The target was the DNA replication initiation control protein YabA, from Eubacteriales.

Target sequence: MEIKIQDISKDLSKIKKYVHTLEEENIKLKGELARQILGGEGELVSAGAAFTNPEDEGMARLTRLYEQGFHVCNLNFGAKRNDQCLFCAALLQRTGGD

Starting minibinder: SDAEKKAKVKKMIKQAKAQLKEEEKHMPKAAKEGLKILDENEKEDDEEKVLKIGAKINDIMLKAQS

Every structure and every effect on binding described here came from computation, not from an experiment.

## Mutant 1: K11→A/E48→V

If the binder took on K11→A/E48→V, its engagement with the target was predicted to be preserved. Alanine gave up lysine's salt bridge to target D83, while position 48 made no steady contact either way. Binder Q15 gained contact with target C85 and a hydrogen bond to the L86 backbone, perhaps compensating. The starting design remained the template, the best design so far and the base for the next mutant.

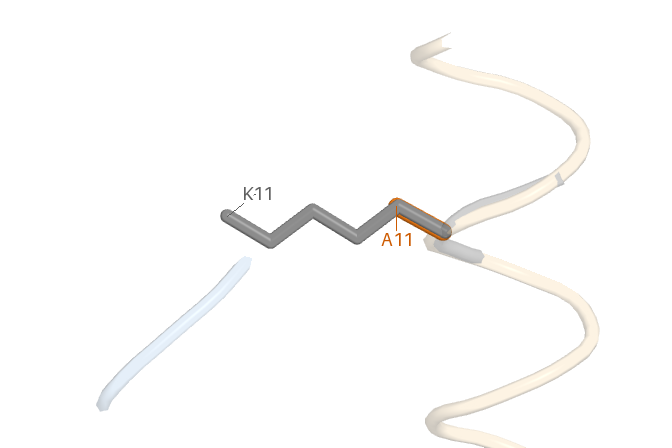
K11→A, with the old binder overlaid on the new pose; old side chains are gray, new ones orange, and target residues blue, though none is close enough here. Throughout, dashed lines are the polar contacts of just the one model drawn; the text follows the consensus of the predictions, so the two can differ.

## Mutant 2: L20→R/E23→D

Next came L20→R/E23→D, and predicted affinity worsened sharply. In the binder's first helix, L20 had rested against target F87, and E23 against target L75. The mutant could not be placed reliably. A charge beside that aromatic ring was a plausible cause, although the shorter acid may also have mattered.

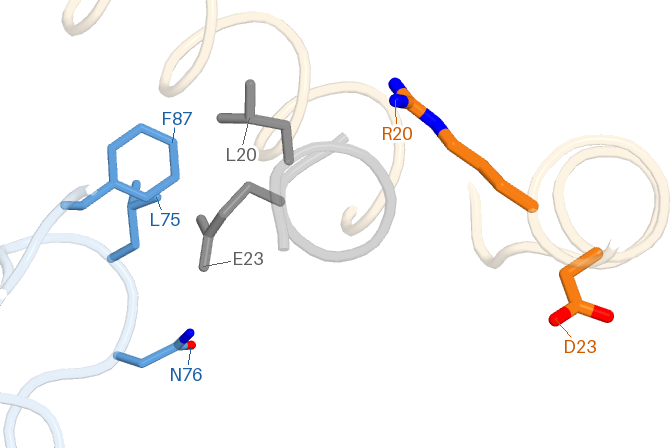
L20→R/E23→D, overlaid on the template's pose, with target L75, N76 and F87.

## Mutant 3: A55→Q/Q65→E

What A55→Q/Q65→E did to modelled binding was leave it about as it was. In the third helix, glutamine 55 reached target A90, which alanine had only grazed, and hydrogen-bonded to its backbone. Position 65 lost a faint contact with target N74. The added bond brought no net benefit, and the template stayed.

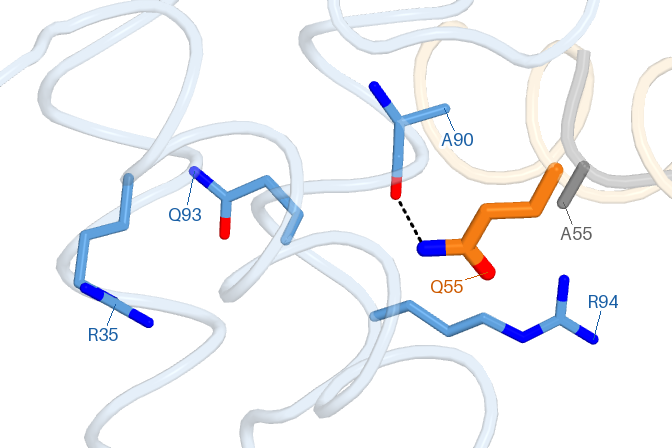
A55→Q with target R35, A90, Q93 and R94.

## Mutant 4: G54→A/A55→L

According to the prediction, G54→A/A55→L made the binder worse at holding the target. Yet both positions gained contact: A54 with target L86 and F87, and L55 with target A90, L91 and R94. Binder K11 stopped packing against target D83, but the contacts did not readily explain the decline. Perhaps this stretch had little room for extra bulk.

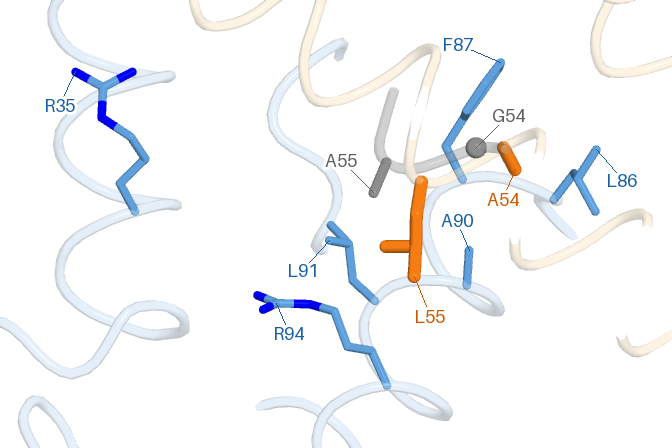
G54→A/A55→L with target L86, F87, A90, L91 and R94.

## Mutant 5: L38→N

So here was the deal with L38→N: it was predicted to bind far worse. This leucine, in the binder's second helix, had only brushed target L86, yet replacing it left no trustworthy pose. It may have supported the binder's hydrophobic core, where a polar amide would fit poorly.

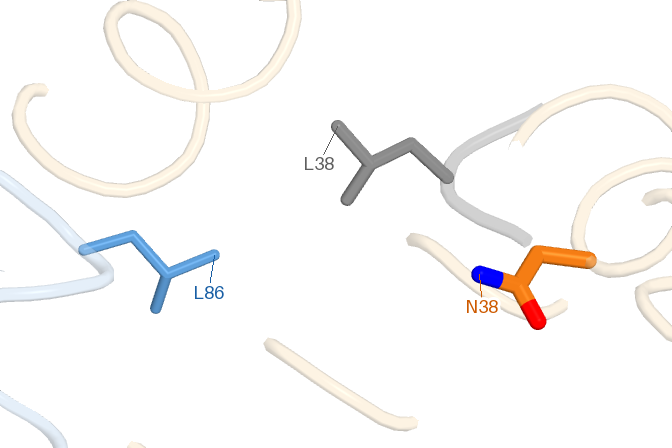
L38→N, overlaid on the template's pose, with target L86.

## Mutant 6: L51→I/Q65→I

Once L51→I/Q65→I was introduced, computed binding became neither tighter nor weaker. Isoleucine 51 covered target A89, A90 and Q93 just as leucine had, suggesting that either hydrophobic shape suited this patch. Position 65 again lost its marginal contact with target N74. Neither change was kept.

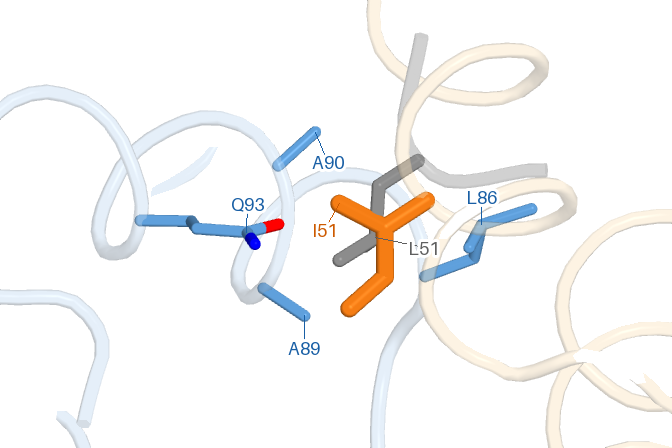
L51→I with target L86, A89, A90 and Q93.

## Mutant 7: Q19→T/L20→I

If the binder took on Q19→T/L20→I, its engagement was expected to be impaired. Both original residues had leaned on target F87, and the mutant's placement was uncertain. Threonine and isoleucine branch close to the backbone, so they may have suited the helix less well or fitted poorly around the ring.

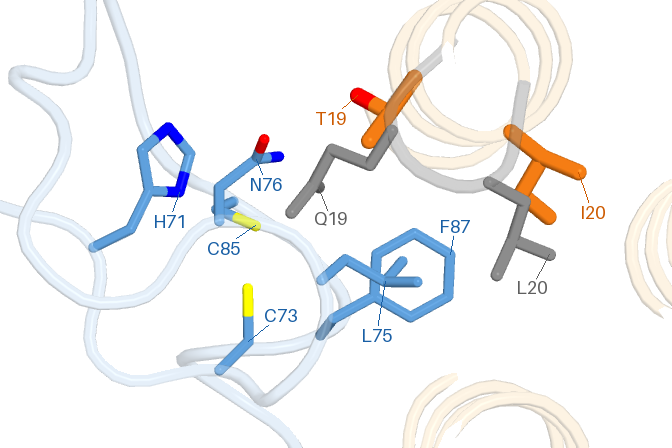
Q19→T/L20→I with target residues including L75, N76 and F87.

## Mutant 8: E47→R

Next came E47→R, and predicted affinity improved. The glutamate, in the third helix, had made no lasting target contact, whereas arginine hydrogen-bonded to target Q84. Its longer reach and hydrogen-bond donors probably helped, and reversing the charge may have suited a target loop that also carried D83. This mutant became the template.

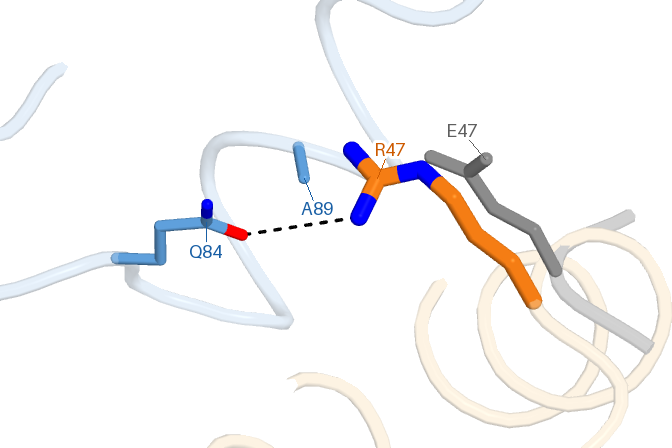
E47→R with target Q84 and A89.

## Mutant 9: K11→Y/K63→V

What K11→Y/K63→V did to modelled binding was strengthen it. Tyrosine stayed against target D83 without the salt bridge, while binder Q15 let go of that aspartate. Valine 63 lightly touched target V19 and L22, where lysine had made no steady contact.

Nearby, binder L62 settled against target L22 and E23, although binder D59 came close to that same negative glutamate. Engaging this target helix may have supplied the gain, but neither change was tested alone. Both entered the template.

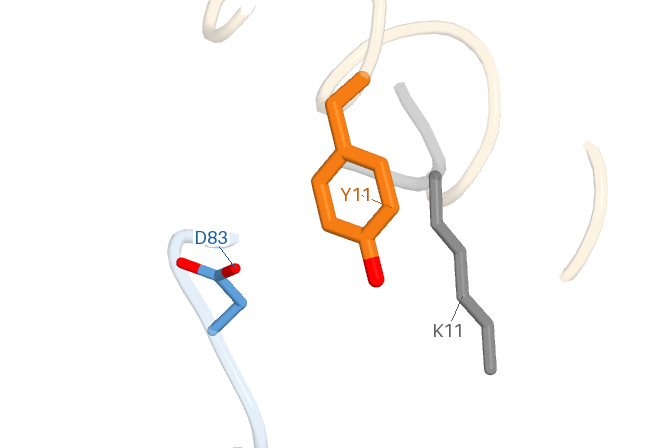
K11→Y with target D83.

## Mutant 10: K8→Q/M61→F

According to the prediction, K8→Q/M61→F made the binder better at holding the target. In the template, K8 had no steady partner; glutamine hydrogen-bonded to target Q84, while binder R47 lost its bond there. Phenylalanine, like methionine, lay against target L75, perhaps offering a broader, more rigid surface.

Binder L20 also gained contact with target L75, and binder L51 with target A90. Target N74 exchanged a hydrogen bond with binder Q65 for one with the backbone of binder N58. The credit could not be divided, and both changes joined the template.

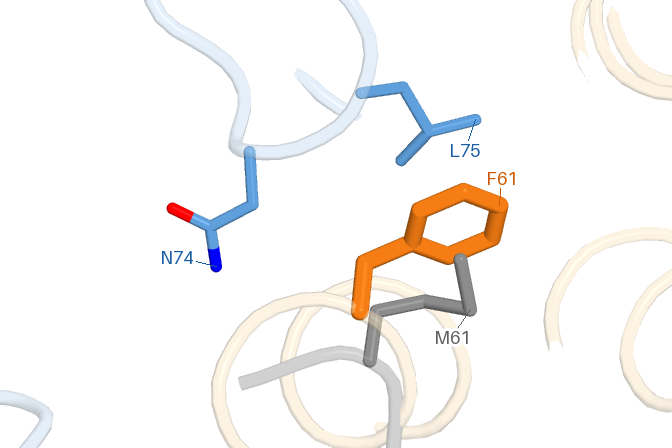
M61→F with target N74 and L75.

## Mutant 11: Q15→E/D59→Y

Here was the story with Q15→E/D59→Y: it was predicted to bind far worse. Binder Q15 had skimmed target D83 and Q84, and binder D59 had sat against target V19 and E23. No dependable pose emerged. The new glutamate may have repelled target D83, or tyrosine may have crowded the target helix.

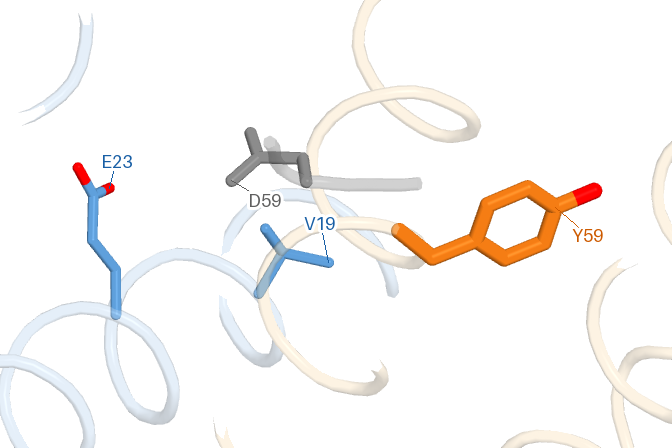
D59→Y with target V19 and E23.

## Mutant 12: I57→S/S66→E

Once I57→S/S66→E was introduced, the design became a much weaker binder in the prediction. Binder I57 had packed against target F87, and the terminal S66 against target L22. The mutant's position was unresolved, but either change could have hurt: one removed hydrophobic bulk beside a ring, and the other put a charge beside a leucine.

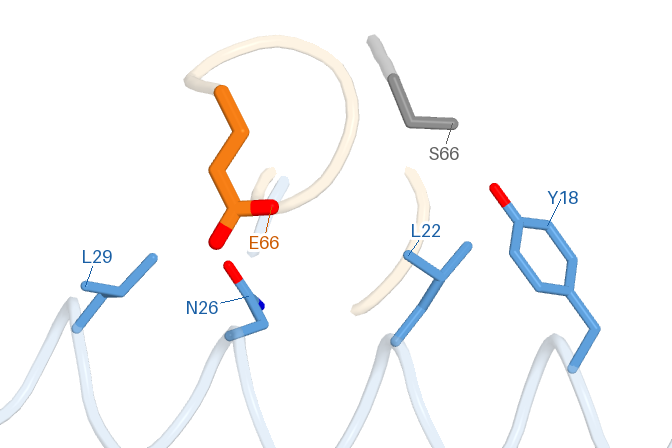
S66→E, overlaid on the template's pose, with target Y18, L22, N26 and L29.

## Mutant 13: A16→K/D59→R

If the binder took on A16→K/D59→R, its engagement was expected to be severely impaired. Arginine 59 might have relieved the repulsion from target E23, but there was no reliable pose to show it. Binder A16 had nestled against target L86 and F87, where a long, charged lysine probably fitted badly. Arginine's own effect remained unknown.

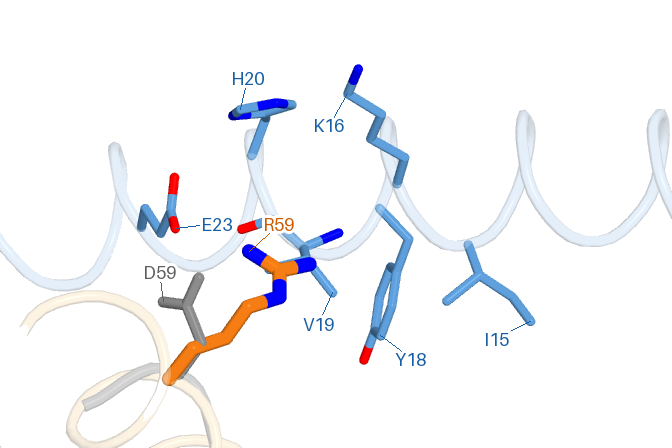
D59→R, overlaid on the template's pose, with target residues including V19, H20 and E23.

## Mutant 14: L38→I/L51→R

Next came L38→I/L51→R, and predicted affinity fell steeply. Binder L51 had covered target A89, A90 and Q93, a patch with no negative charge to welcome arginine. Isoleucine 38, near target L86, may also have disturbed the binder's internal packing. No convincing complex emerged, and the two effects could not be separated.

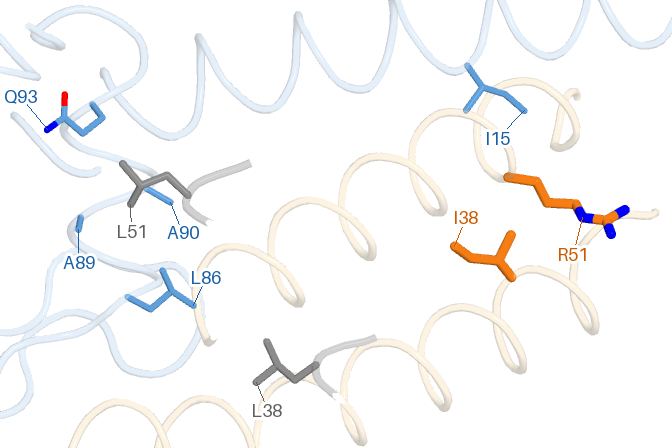
L38→I/L51→R, overlaid on the template's pose, with target L86, A89, A90 and Q93.

## Mutant 15: Y11→R/M12→A

What Y11→R/M12→A did to computed binding was leave it roughly unchanged. Arginine replaced tyrosine's hydrogen bond and packing at target D83 with a salt bridge, while alanine kept little of methionine's contact with target L86. Binder Q8 lost target Q84, and binder L51 lost target Q93. The salt bridge may have offset these losses; the template stayed.

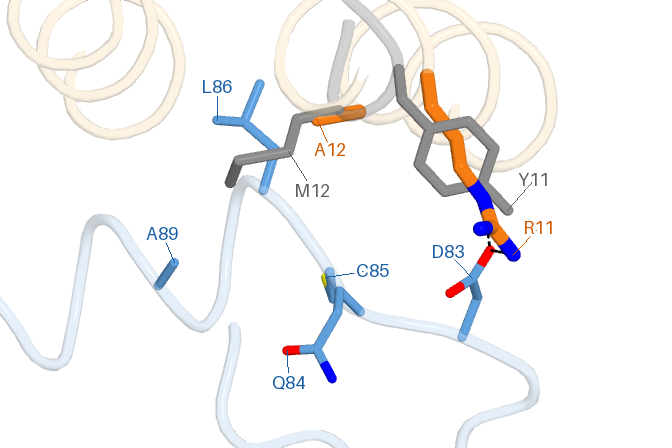
Y11→R/M12→A with target residues including D83, Q84 and L86.

## Mutant 16: L62→E

According to the prediction, L62→E made the binder far worse at holding the target. Leucine had lain against target L22, E23 and N26; glutamate hydrogen-bonded to target N74 instead. Binder L20 and E23 lost target L75, and binder D59 lost target V19. An acid probably suited that partly hydrophobic, partly negative patch poorly.

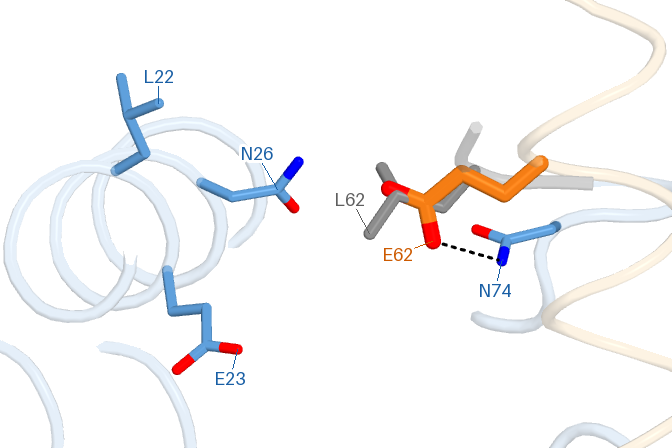
L62→E with target L22, E23, N26 and N74.

## Mutant 17: L38→K/R47→Q

So here was the deal with L38→K/R47→Q: predicted binding was far worse. In the template, L38 had only grazed target L86, and R47 target Q93, so direct contacts hardly explained why the mutant found no credible pose. Given the earlier result with L38→N, disruption of the binder's core was the likelier explanation.

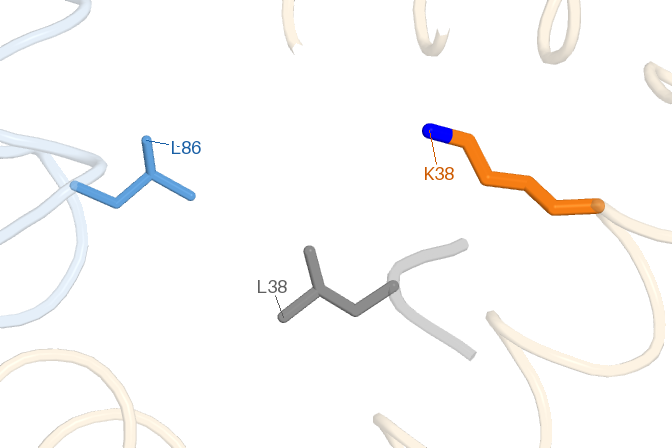
L38→K, overlaid on the template's pose, with target L86.

## Mutant 18: E23→D/F61→M

Once E23→D/F61→M was introduced, modelled binding became weaker. Binder D23 still reached target L75, but methionine 61 scarcely did, and binder L20 lost that contact. Hydrogen bonds from binder R47 and Q65 returned, while those from Q8 and Y11 disappeared. This partly reversed mutant 10, consistent with a useful role for phenylalanine, though the shorter acid may have contributed.

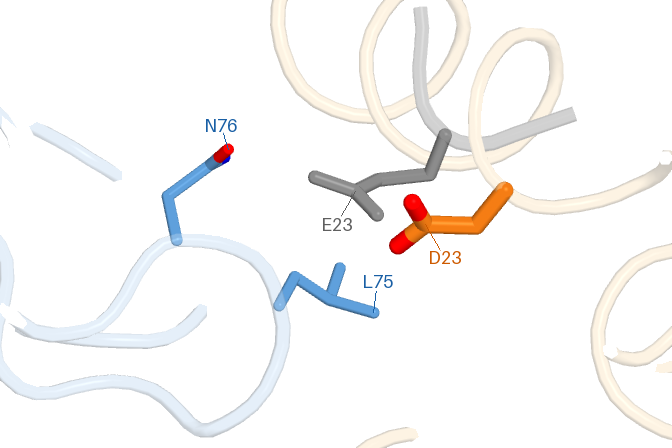
Binder E23→D with target L75 and N76.

## Mutant 19: L62→F

If the binder took on L62→F, its engagement was predicted to be greatly impaired. Phenylalanine left leucine's site on target L22, E23 and N26 for target N74. Binder Q8, E23 and D59 lost target Q84, L75 and V19, respectively. Since both an acid and an aromatic fared badly here, leucine's size and shape probably mattered beyond its hydrophobicity.

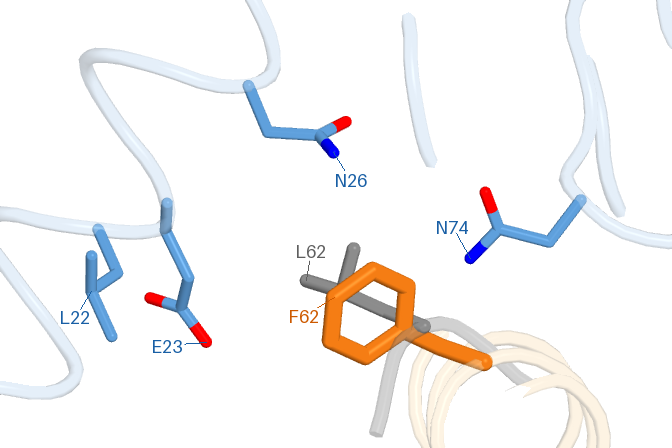
L62→F with target L22, E23, N26 and N74.

## The design and its lessons

The best design was mutant 10, which carried K8→Q/K11→Y/E47→R/M61→F/K63→V and was predicted to bind far better than the start, with a confidently modelled interface.

Final sequence: SDAEKKAQVKYMIKQAKAQLKEEEKHMPKAAKEGLKILDENEKEDDREKVLKIGAKINDIFLVAQS

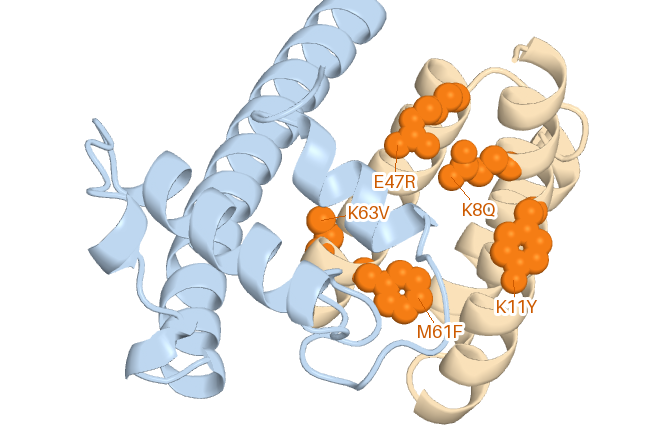
The final complex, with the target pale blue, the binder pale orange, and side chains that differ from the start as orange spheres.

So what did YabA want from a binder? The predictions favored a largely hydrophobic face around target L75, L86 and F87. The binder supplied it with a small A16, aliphatic L20, V50 and I57, and aromatic F61, flanked by Q19, E23 and the hydrogen-bonding N58. They also favored leucine or isoleucine at binder position 51, leucine at 62 against the target helix bearing L22, and leucine at 38, probably for internal support.

At the polar edge, they favored hydrogen-bonding partners for target Q84, from binder R47 or Q8, and accepted several residues at binder position 11 beside target D83. Valine at 63 accompanied a gain, and position 65 was tolerant.

They disfavored mutants that put charges at binder positions 16, 20, 38, 51 or 62, an acid at 15, serine at 57, or extra bulk at 54 and 55 together. Most of those warnings came from paired changes; the firmest, from single changes, were to keep the leucines at 38 and 62.